User: The target is a YbaK/aminoacyl-tRNA synthetase-associated domain-containing protein from Actinomycetota.

Target sequence: MSEERAVAAVAATGISYEVTRHGPVGSLAEAAAARGIEPRQLVKSLVVRRADDDFLFVLVPGDRTISWPKLRQLLGVSRLSMPDAAVALEATGYERGTITPFGSLRAWPVVVDERVDGTISLGGGAHGVGLTMAADDMVRVLDAQVADVSEPQ

Starting minibinder: MKKKYENLPKEAIAEVVEKLKEIKGMDKETALDSFDEWLEKNGYKNAEDFNKKMKEFIKQYEIQ

Structure prediction before any mutation:
């Protein structure tokens, strides 16, 4: 059901995409290998909270992590948190490890790290499911804000 | 340090910060804000329960 929402949402945009499926993996590196891509091409979709009922997606390359100081500066806020899995599930309709901005139960703003480029893979709403697309297409259809918001992991 | 963190055990605060930085790359402020929000929802009764809650909080960020 959540996978169906994610796939339907990306299909509705009309961009070129591919659904990839693989068995269980124990790490981002294993997921990237299973999808035949480099870790940096596996883009993490992280849920960030600014205030009560005020969330956003932050998308960063798999070999990087959010730079919280840069993100605070971009957003002009003093408070940021990463909600627990139950809160993230309520806000998006996705379990941790499956999260994608596509098909989120509630529309949240999307920030994409400027290092996200070329062909990338996003979560597909279920474990072992990826959505492959061009980063430029993704940014366009999500109306995303692109900025420097990551640091090496 | 923010006033709302003054009543938390210092050892648990350090562990939360260290672990969330290791697992998710969070800075101190973000880790503490995330933990405080979780505690507001979940509560705790005493020092033993607080340590249990702290470990539960950290663990759910280790999920793939």
């Amino acid at each position: 059901m959540s996978e169906e929402r994610a796939v339907a949402a990306v299909a509705a945009t009309g961009i070129s995409y591919e659904v990839t499926r693989h068995g269980p993996v124990g790490s981002l590196a294993e997921a990237a290998a299973a999808r035949g891509i480099e870790p940096r091409q596996l883009v993490k979709s992280l849920v960030v909270r600014r205030a009560d009922d005020d969330f956003l997606f932050v998308l960063v390359p798999g070999d990087r992590t959010i730079s919280w100081p840069k993100l605070r500066q971009l957003l002009g806020v003093s408070r940021l948190s990463m909600p627990d899995a139950a809160v993230a599930l309520e806000a998006t309709g996705y379990e941790r490890g499956t999260i994608t901005p596509f098909g989120s139960l509630r529309a949240w703003p999307v920030v994409v790290d400027e290092r996200v480029d070329g062909t990338i893979s996003l979560g597909g709403g279920a474990h072992g499911v990826g959505l492959t697309m061009a980063a430029d297409d993704m940014v366009r259809v999500l109306d995303a804000q692109v900025a420097d918001v990551s640091e090496p992991q | 340090m923010k006033k709302k963190y003054e009543n938390l055990p210092k050892e648990a605060i350090a562990e939360v910060v260290e672990k969330l930085k290791e697992i998710k790359g969070m800075d101190k402020e973000t880790a503490l804000d995330s933990f405080d929000e979780w505690l507001e929802k979940n509560g705790y009764k005493n020092a033993e329960d607080f340590n249990k809650k702290m470990k539960e909080f950290i663990k759910q960020y280790e999920i793939q």

All structures and binding effects here are computed, and none has been tested experimentally.

The first candidate makes the binder swaps Ser34Tyr, Tyr61Phe and Glu62Asp. What happens?

Advisor: Ser34 hydrogen-bonds to the target's Met82 backbone, and Glu62 has no steady contact. Tyr61 bonds to the target backbone at Met82 and Pro83 and rests against Met82 and Arg96. The candidate is predicted to bind far worse, with no reliable pose. Crowding at 34 or losing Tyr61's hydroxyl could be responsible. The starting design stays the template.

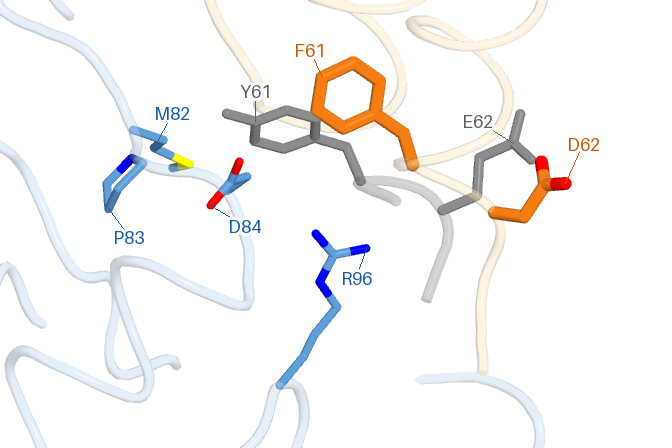
Tyr61Phe and Glu62Asp, with old side chains gray, new ones orange, and target Met82, Pro83, Asp84 and Arg96 blue. The close-ups each come from a single predicted structure, whose polar contacts are dashed; a bond that most other predictions lack is treated as absent in the text.

User: What about Asp27Lys with Tyr61Arg?

Advisor: Asp27 lies against target Trp68 and forms a salt bridge with Arg72, while Tyr61 holds the target backbone. The predicted loss is large, and no clear binding mode emerges. Both new positive charges may be repelled by target arginines.

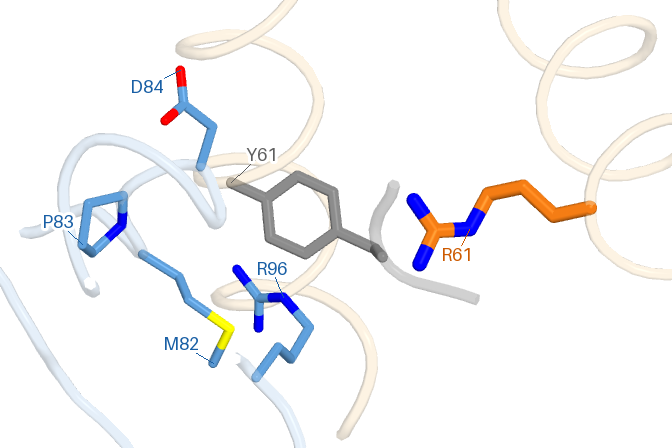
Tyr61Arg, overlaid on the template's pose, near target Met82, Pro83 and Arg96.

User: And Met26Val, Ser34Thr and Tyr61Gln?

Advisor: All three original residues touch target Met82, and Met26 also meets target Trp68. This is computed to be strongly unfavorable, leaving the binder's placement uncertain. Shortening Met26 and removing Tyr61's ring may cost hydrophobic packing.

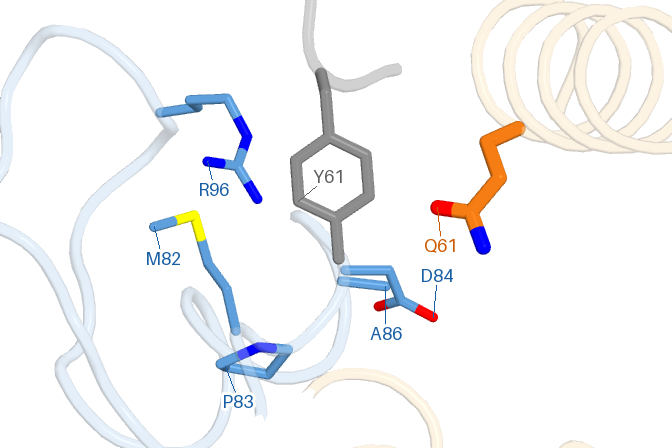
Tyr61Gln, overlaid on the template's pose, near target Met82, Pro83 and Arg96.

User: How do Lys24Gln, Gln60Asp and Gln64Phe fare?

Advisor: Lys24 touches target Thr65 and Met82, close to the similarly charged Arg96. Gln60 contacts target Asp84, Ala85 and Arg96, while Gln64 only grazes the surface. Predicted affinity is higher, making this the template.

Gln24 keeps its contacts without the positive charge, Asp60 adds a salt bridge to target Arg96, and Phe64 settles against target Ser27 and Leu28. Better charge matching and packing probably outweigh a lost bridge between binder Lys41 and target Asp84.

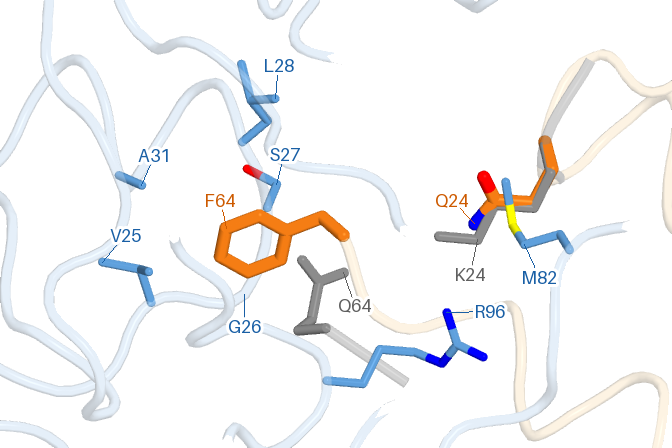
Gln64Phe and Lys24Gln with target Ser27, Leu28, Met82 and Arg96.

User: What do Asp27Tyr, Glu37Asp and Phe64Val do?

Advisor: Asp27 pairs with target Arg72, Glu37 with target Arg49 and Ser81, and Phe64 covers target Leu28. The result is a large predicted loss, without a dependable pose. Removing a salt bridge and an aromatic ring may both contribute.

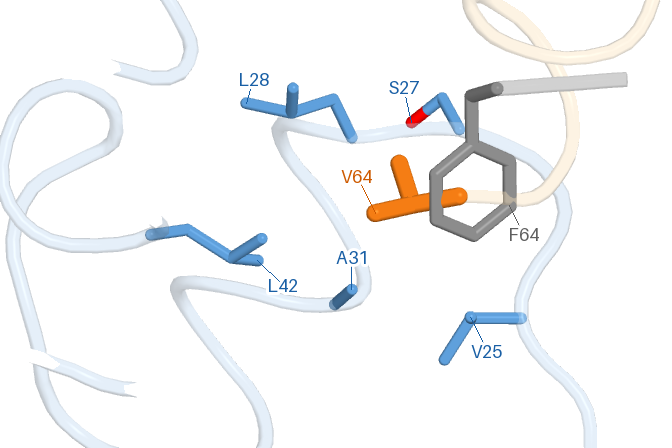
Phe64Val beside target Ser27, Leu28 and Ala31.

User: Suppose Glu37Asp comes with Met54Val.

Advisor: Glu37 engages target Arg49 and Ser81, whereas Met54 has no steady target partner. The pair is predicted to be beneficial and enters the template. Asp37 keeps both partners and also bridges to target Arg79, which gains contacts with binder Asp33 and Asp36. The shorter acid may seat the helix closer, though Val54 could contribute indirectly.

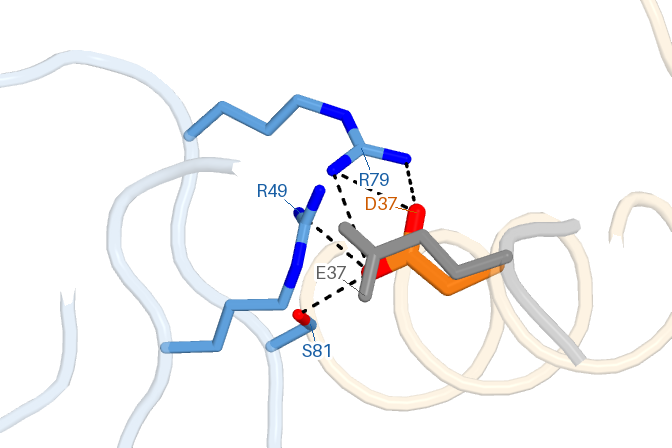
Glu37Asp among target Arg49, Arg79 and Ser81.

User: What about Met26Arg, Ser34Leu and Asp60Glu?

Advisor: Met26 and Ser34 meet target Met82, and Asp60 bridges to target Arg96. Predicted affinity is much lower, and the pose is unresolved. Charge in a hydrophobic contact and the missing serine hydroxyl are plausible causes.

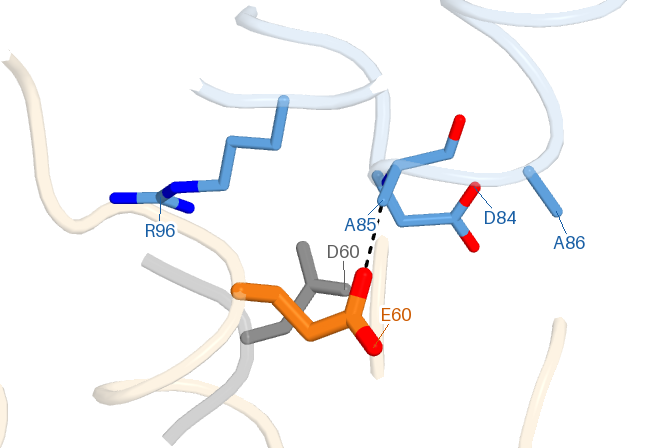
Asp60Glu near target Asp84, Ala85 and Arg96.

User: And Gln24Trp, Asp27Trp and Tyr61Asn?

Advisor: Gln24 touches target Thr65 and Met82, Asp27 pairs with target Arg72, and Tyr61 bonds along the target backbone from Met82 to Asp84. These swaps are predicted to be strongly deleterious, with no trustworthy placement. The tryptophans may be too bulky, and asparagine too short.

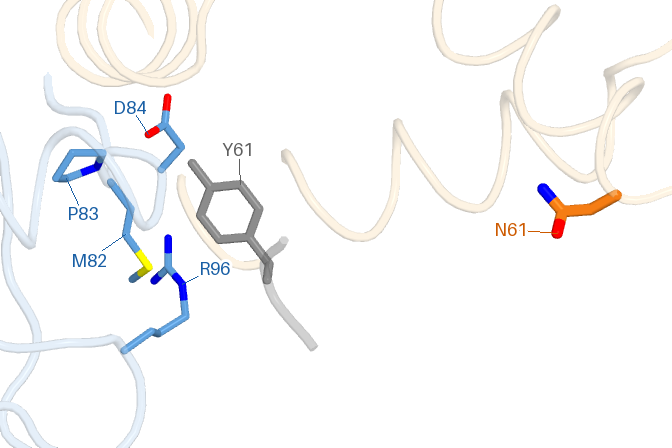
Tyr61Asn, overlaid on the template's pose, near target Met82, Pro83 and Asp84.

User: What follows from Ala12Ser, Asp37Glu and Asp60Gln?

Advisor: Ala12 has no steady contact, while the two acids bridge to target Arg49, Arg79 and Arg96. The candidate is predicted to bind worse. Gln60 loses the Arg96 bridge, and Glu37 keeps Arg49 but loses Arg79, as binder Asp33 and Asp36 also give up bonds to it. This suggests that the aspartates suit these arginines better.

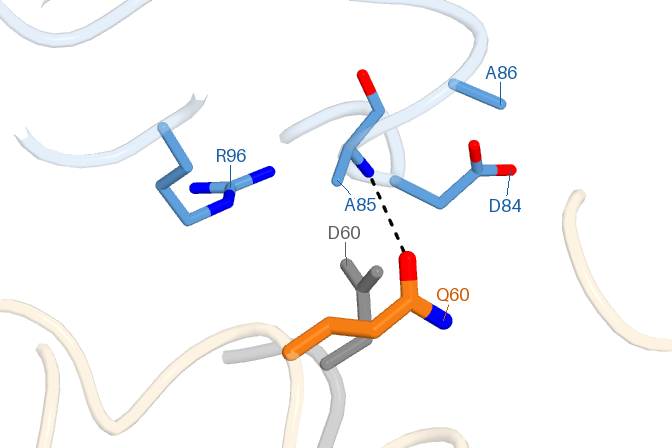
Asp60Gln beside target Asp84, Ala85 and Arg96.

User: What does Asp33Thr do alone?

Advisor: Asp33 holds target Arg79 through packing, a salt bridge and a backbone hydrogen bond. This single swap brings a large predicted loss and no convincing pose. Threonine is neutral, and its branching suits helices poorly, so either charge or local shape may matter.

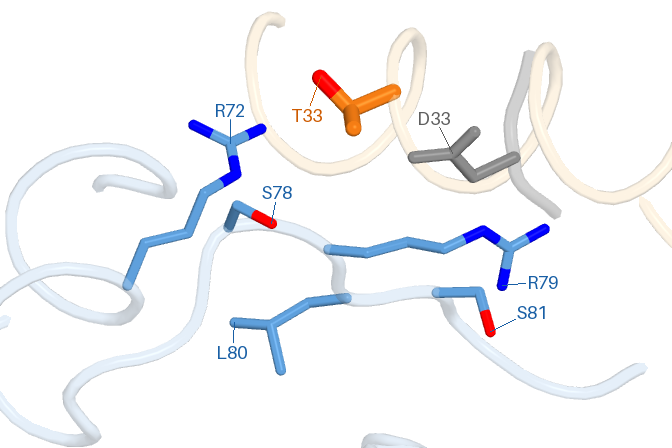
Asp33Thr, overlaid on the template's pose, near target Arg72, Arg79 and Ser81.

User: How about Asp36Arg, Asp60Gln and Phe64Gln?

Advisor: The acids pair with target Arg79 and Arg96, and Phe64 lies on target Ser27 and Leu28. The combination is computed to be unfavorable. Arg36 finds no steady partner, Gln60 lacks the salt bridge, and Gln64 only brushes target Arg96 and Gly97. These losses probably outweigh a backbone bond gained between binder Gly25 and target Trp68.

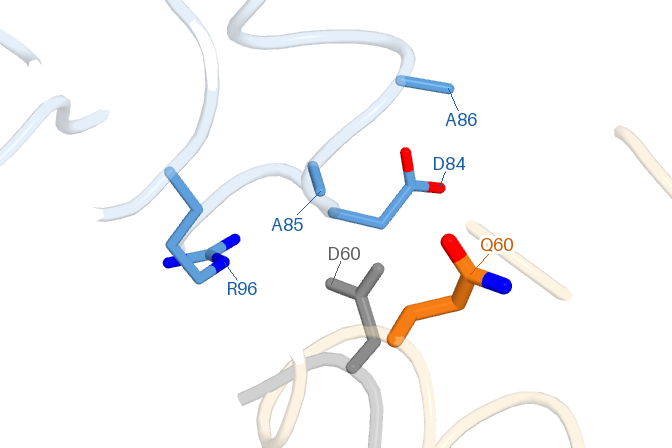
Asp60Gln with target Asp84, Ala85, Ala86 and Arg96.

User: And Ser34Gln with Phe64Ile?

Advisor: Ser34 bonds to target Met82, and Phe64 covers target Ser27 and Leu28. Predicted affinity is far lower. Gln34 keeps the bond and adds packing, while Ile64 moves to target Leu46. Binder Asp27 and Trp38 lose their packing against target Trp68 and Asp84, respectively, suggesting a disturbed fit.

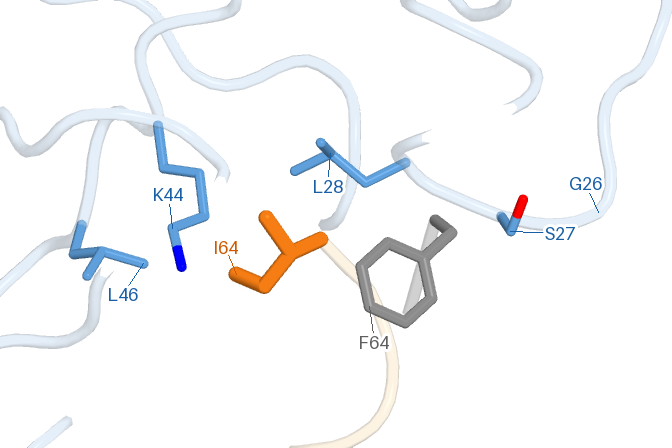
Phe64Ile near target Ser27, Leu28 and Leu46.

User: What about Trp38Tyr by itself?

Advisor: Trp38 rests against target Asp84. The swap is computed to be favorable and joins the template. Tyr38 touches the same residue, so the contacts do not explain the gain.

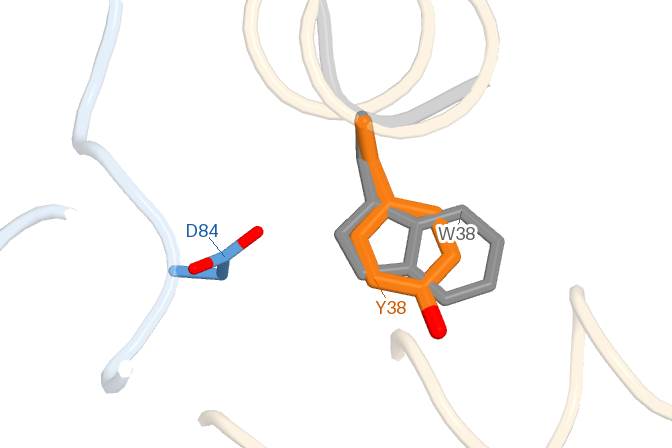
Trp38Tyr beside target Asp84.

User: What happens with Asp27Pro, Ser34Asn and Phe64Tyr?

Advisor: Asp27 meets target Trp68 and Arg72, Ser34 bonds to target Met82, and Phe64 now spans target Ser27, Leu28 and Ala31. This candidate is predicted to bind far worse and cannot be placed reliably. Proline removes a charge and may distort the loop, but any of the swaps could contribute.

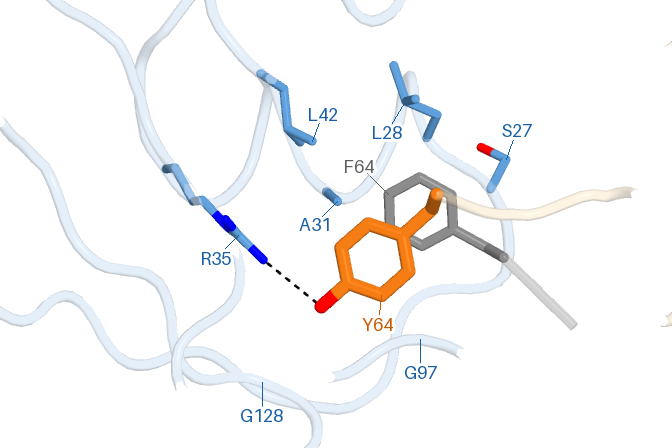
Phe64Tyr near target Ser27, Leu28 and Ala31.

User: And Glu22Lys with Ile63Trp?

Advisor: Glu22 has no steady contact, and Ile63 leans on target Arg96. The pair is predicted to be about neutral, so the template stays. Trp63 only skims Arg96, and binder Gln24 and Phe64 lose packing with target Met82 and Ala31, apparently at little net cost.

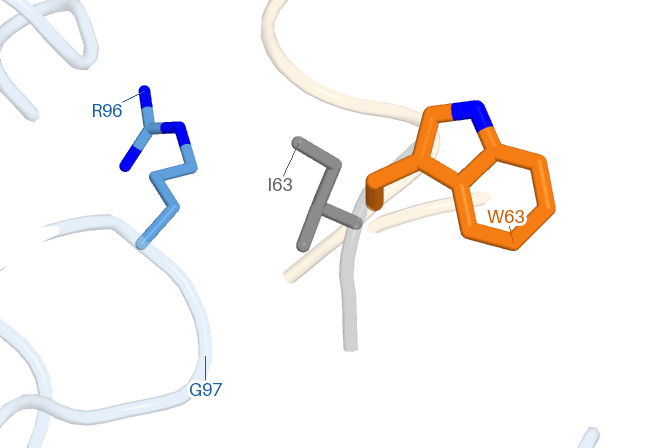
Ile63Trp beside target Arg96 and Gly97.

User: What if Ile63Trp comes with Ala14Lys?

Advisor: Ala14 lacks a steady partner, while Ile63 touches target Arg96. Predicted affinity is essentially unchanged, and neither swap is kept. Here Trp63 lies against target Met82 and Arg96 while binder Gln24 loses Met82, perhaps an even trade.

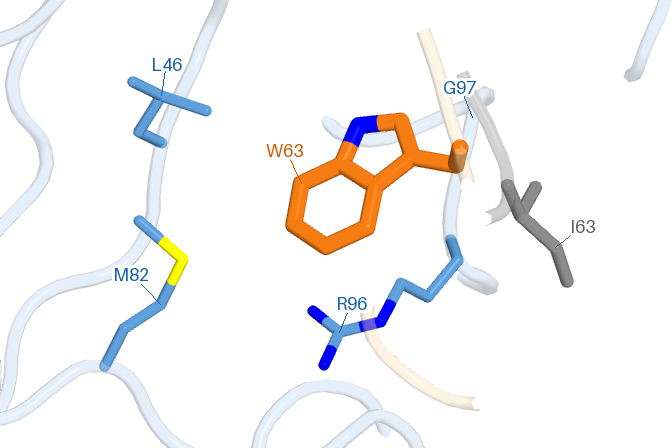
Ile63Trp with target Leu46, Met82 and Arg96.

User: Which design is best overall?

Advisor: The template carrying Lys24Gln, Glu37Asp, Trp38Tyr, Met54Val, Gln60Asp and Gln64Phe is predicted to bind far better than the start, with a confidently modeled interface.

Its sequence: MKKKYENLPKEAIAEVVEKLKEIQGMDKETALDSFDDYLEKNGYKNAEDFNKKVKEFIKDYEIF

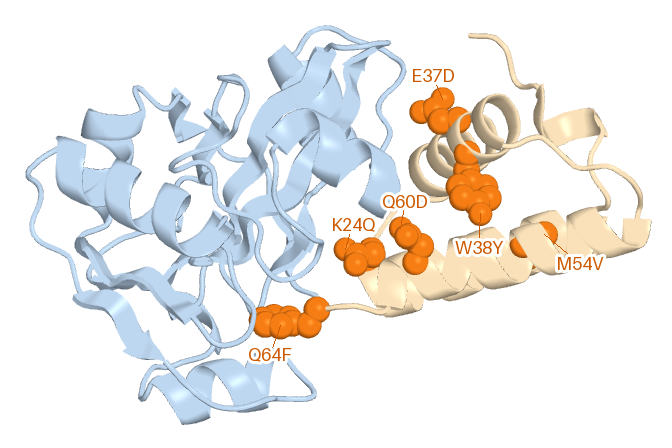
The final complex, with the target pale blue, the binder pale orange and side chains that differ from the start as orange spheres.

User: What does this target want from a binder?

Advisor: The predictions favor acids facing the target's arginines: binder Asp27 and Glu29 at Arg72, Asp33 and Asp36 at Arg79, Asp37 between Arg49 and Arg79, and Asp60 at Arg96. Of these, only Asp33 is probed by a single swap.

They also favor binder Ser34 and Tyr61, whose hydroxyls reach the target backbone around Met82, along with neutral glutamine at 24 and tyrosine over tryptophan at 38. Hydrophobic packing comes from binder Met26 against target Trp68 and Met82, and binder Phe64 against target Leu28. Position 63 appears to tolerate extra bulk.

The predictions argue against removing the interface aspartates, enlarging Ser34, or replacing Met26, Tyr61 or Phe64, although most of that evidence comes from combined swaps.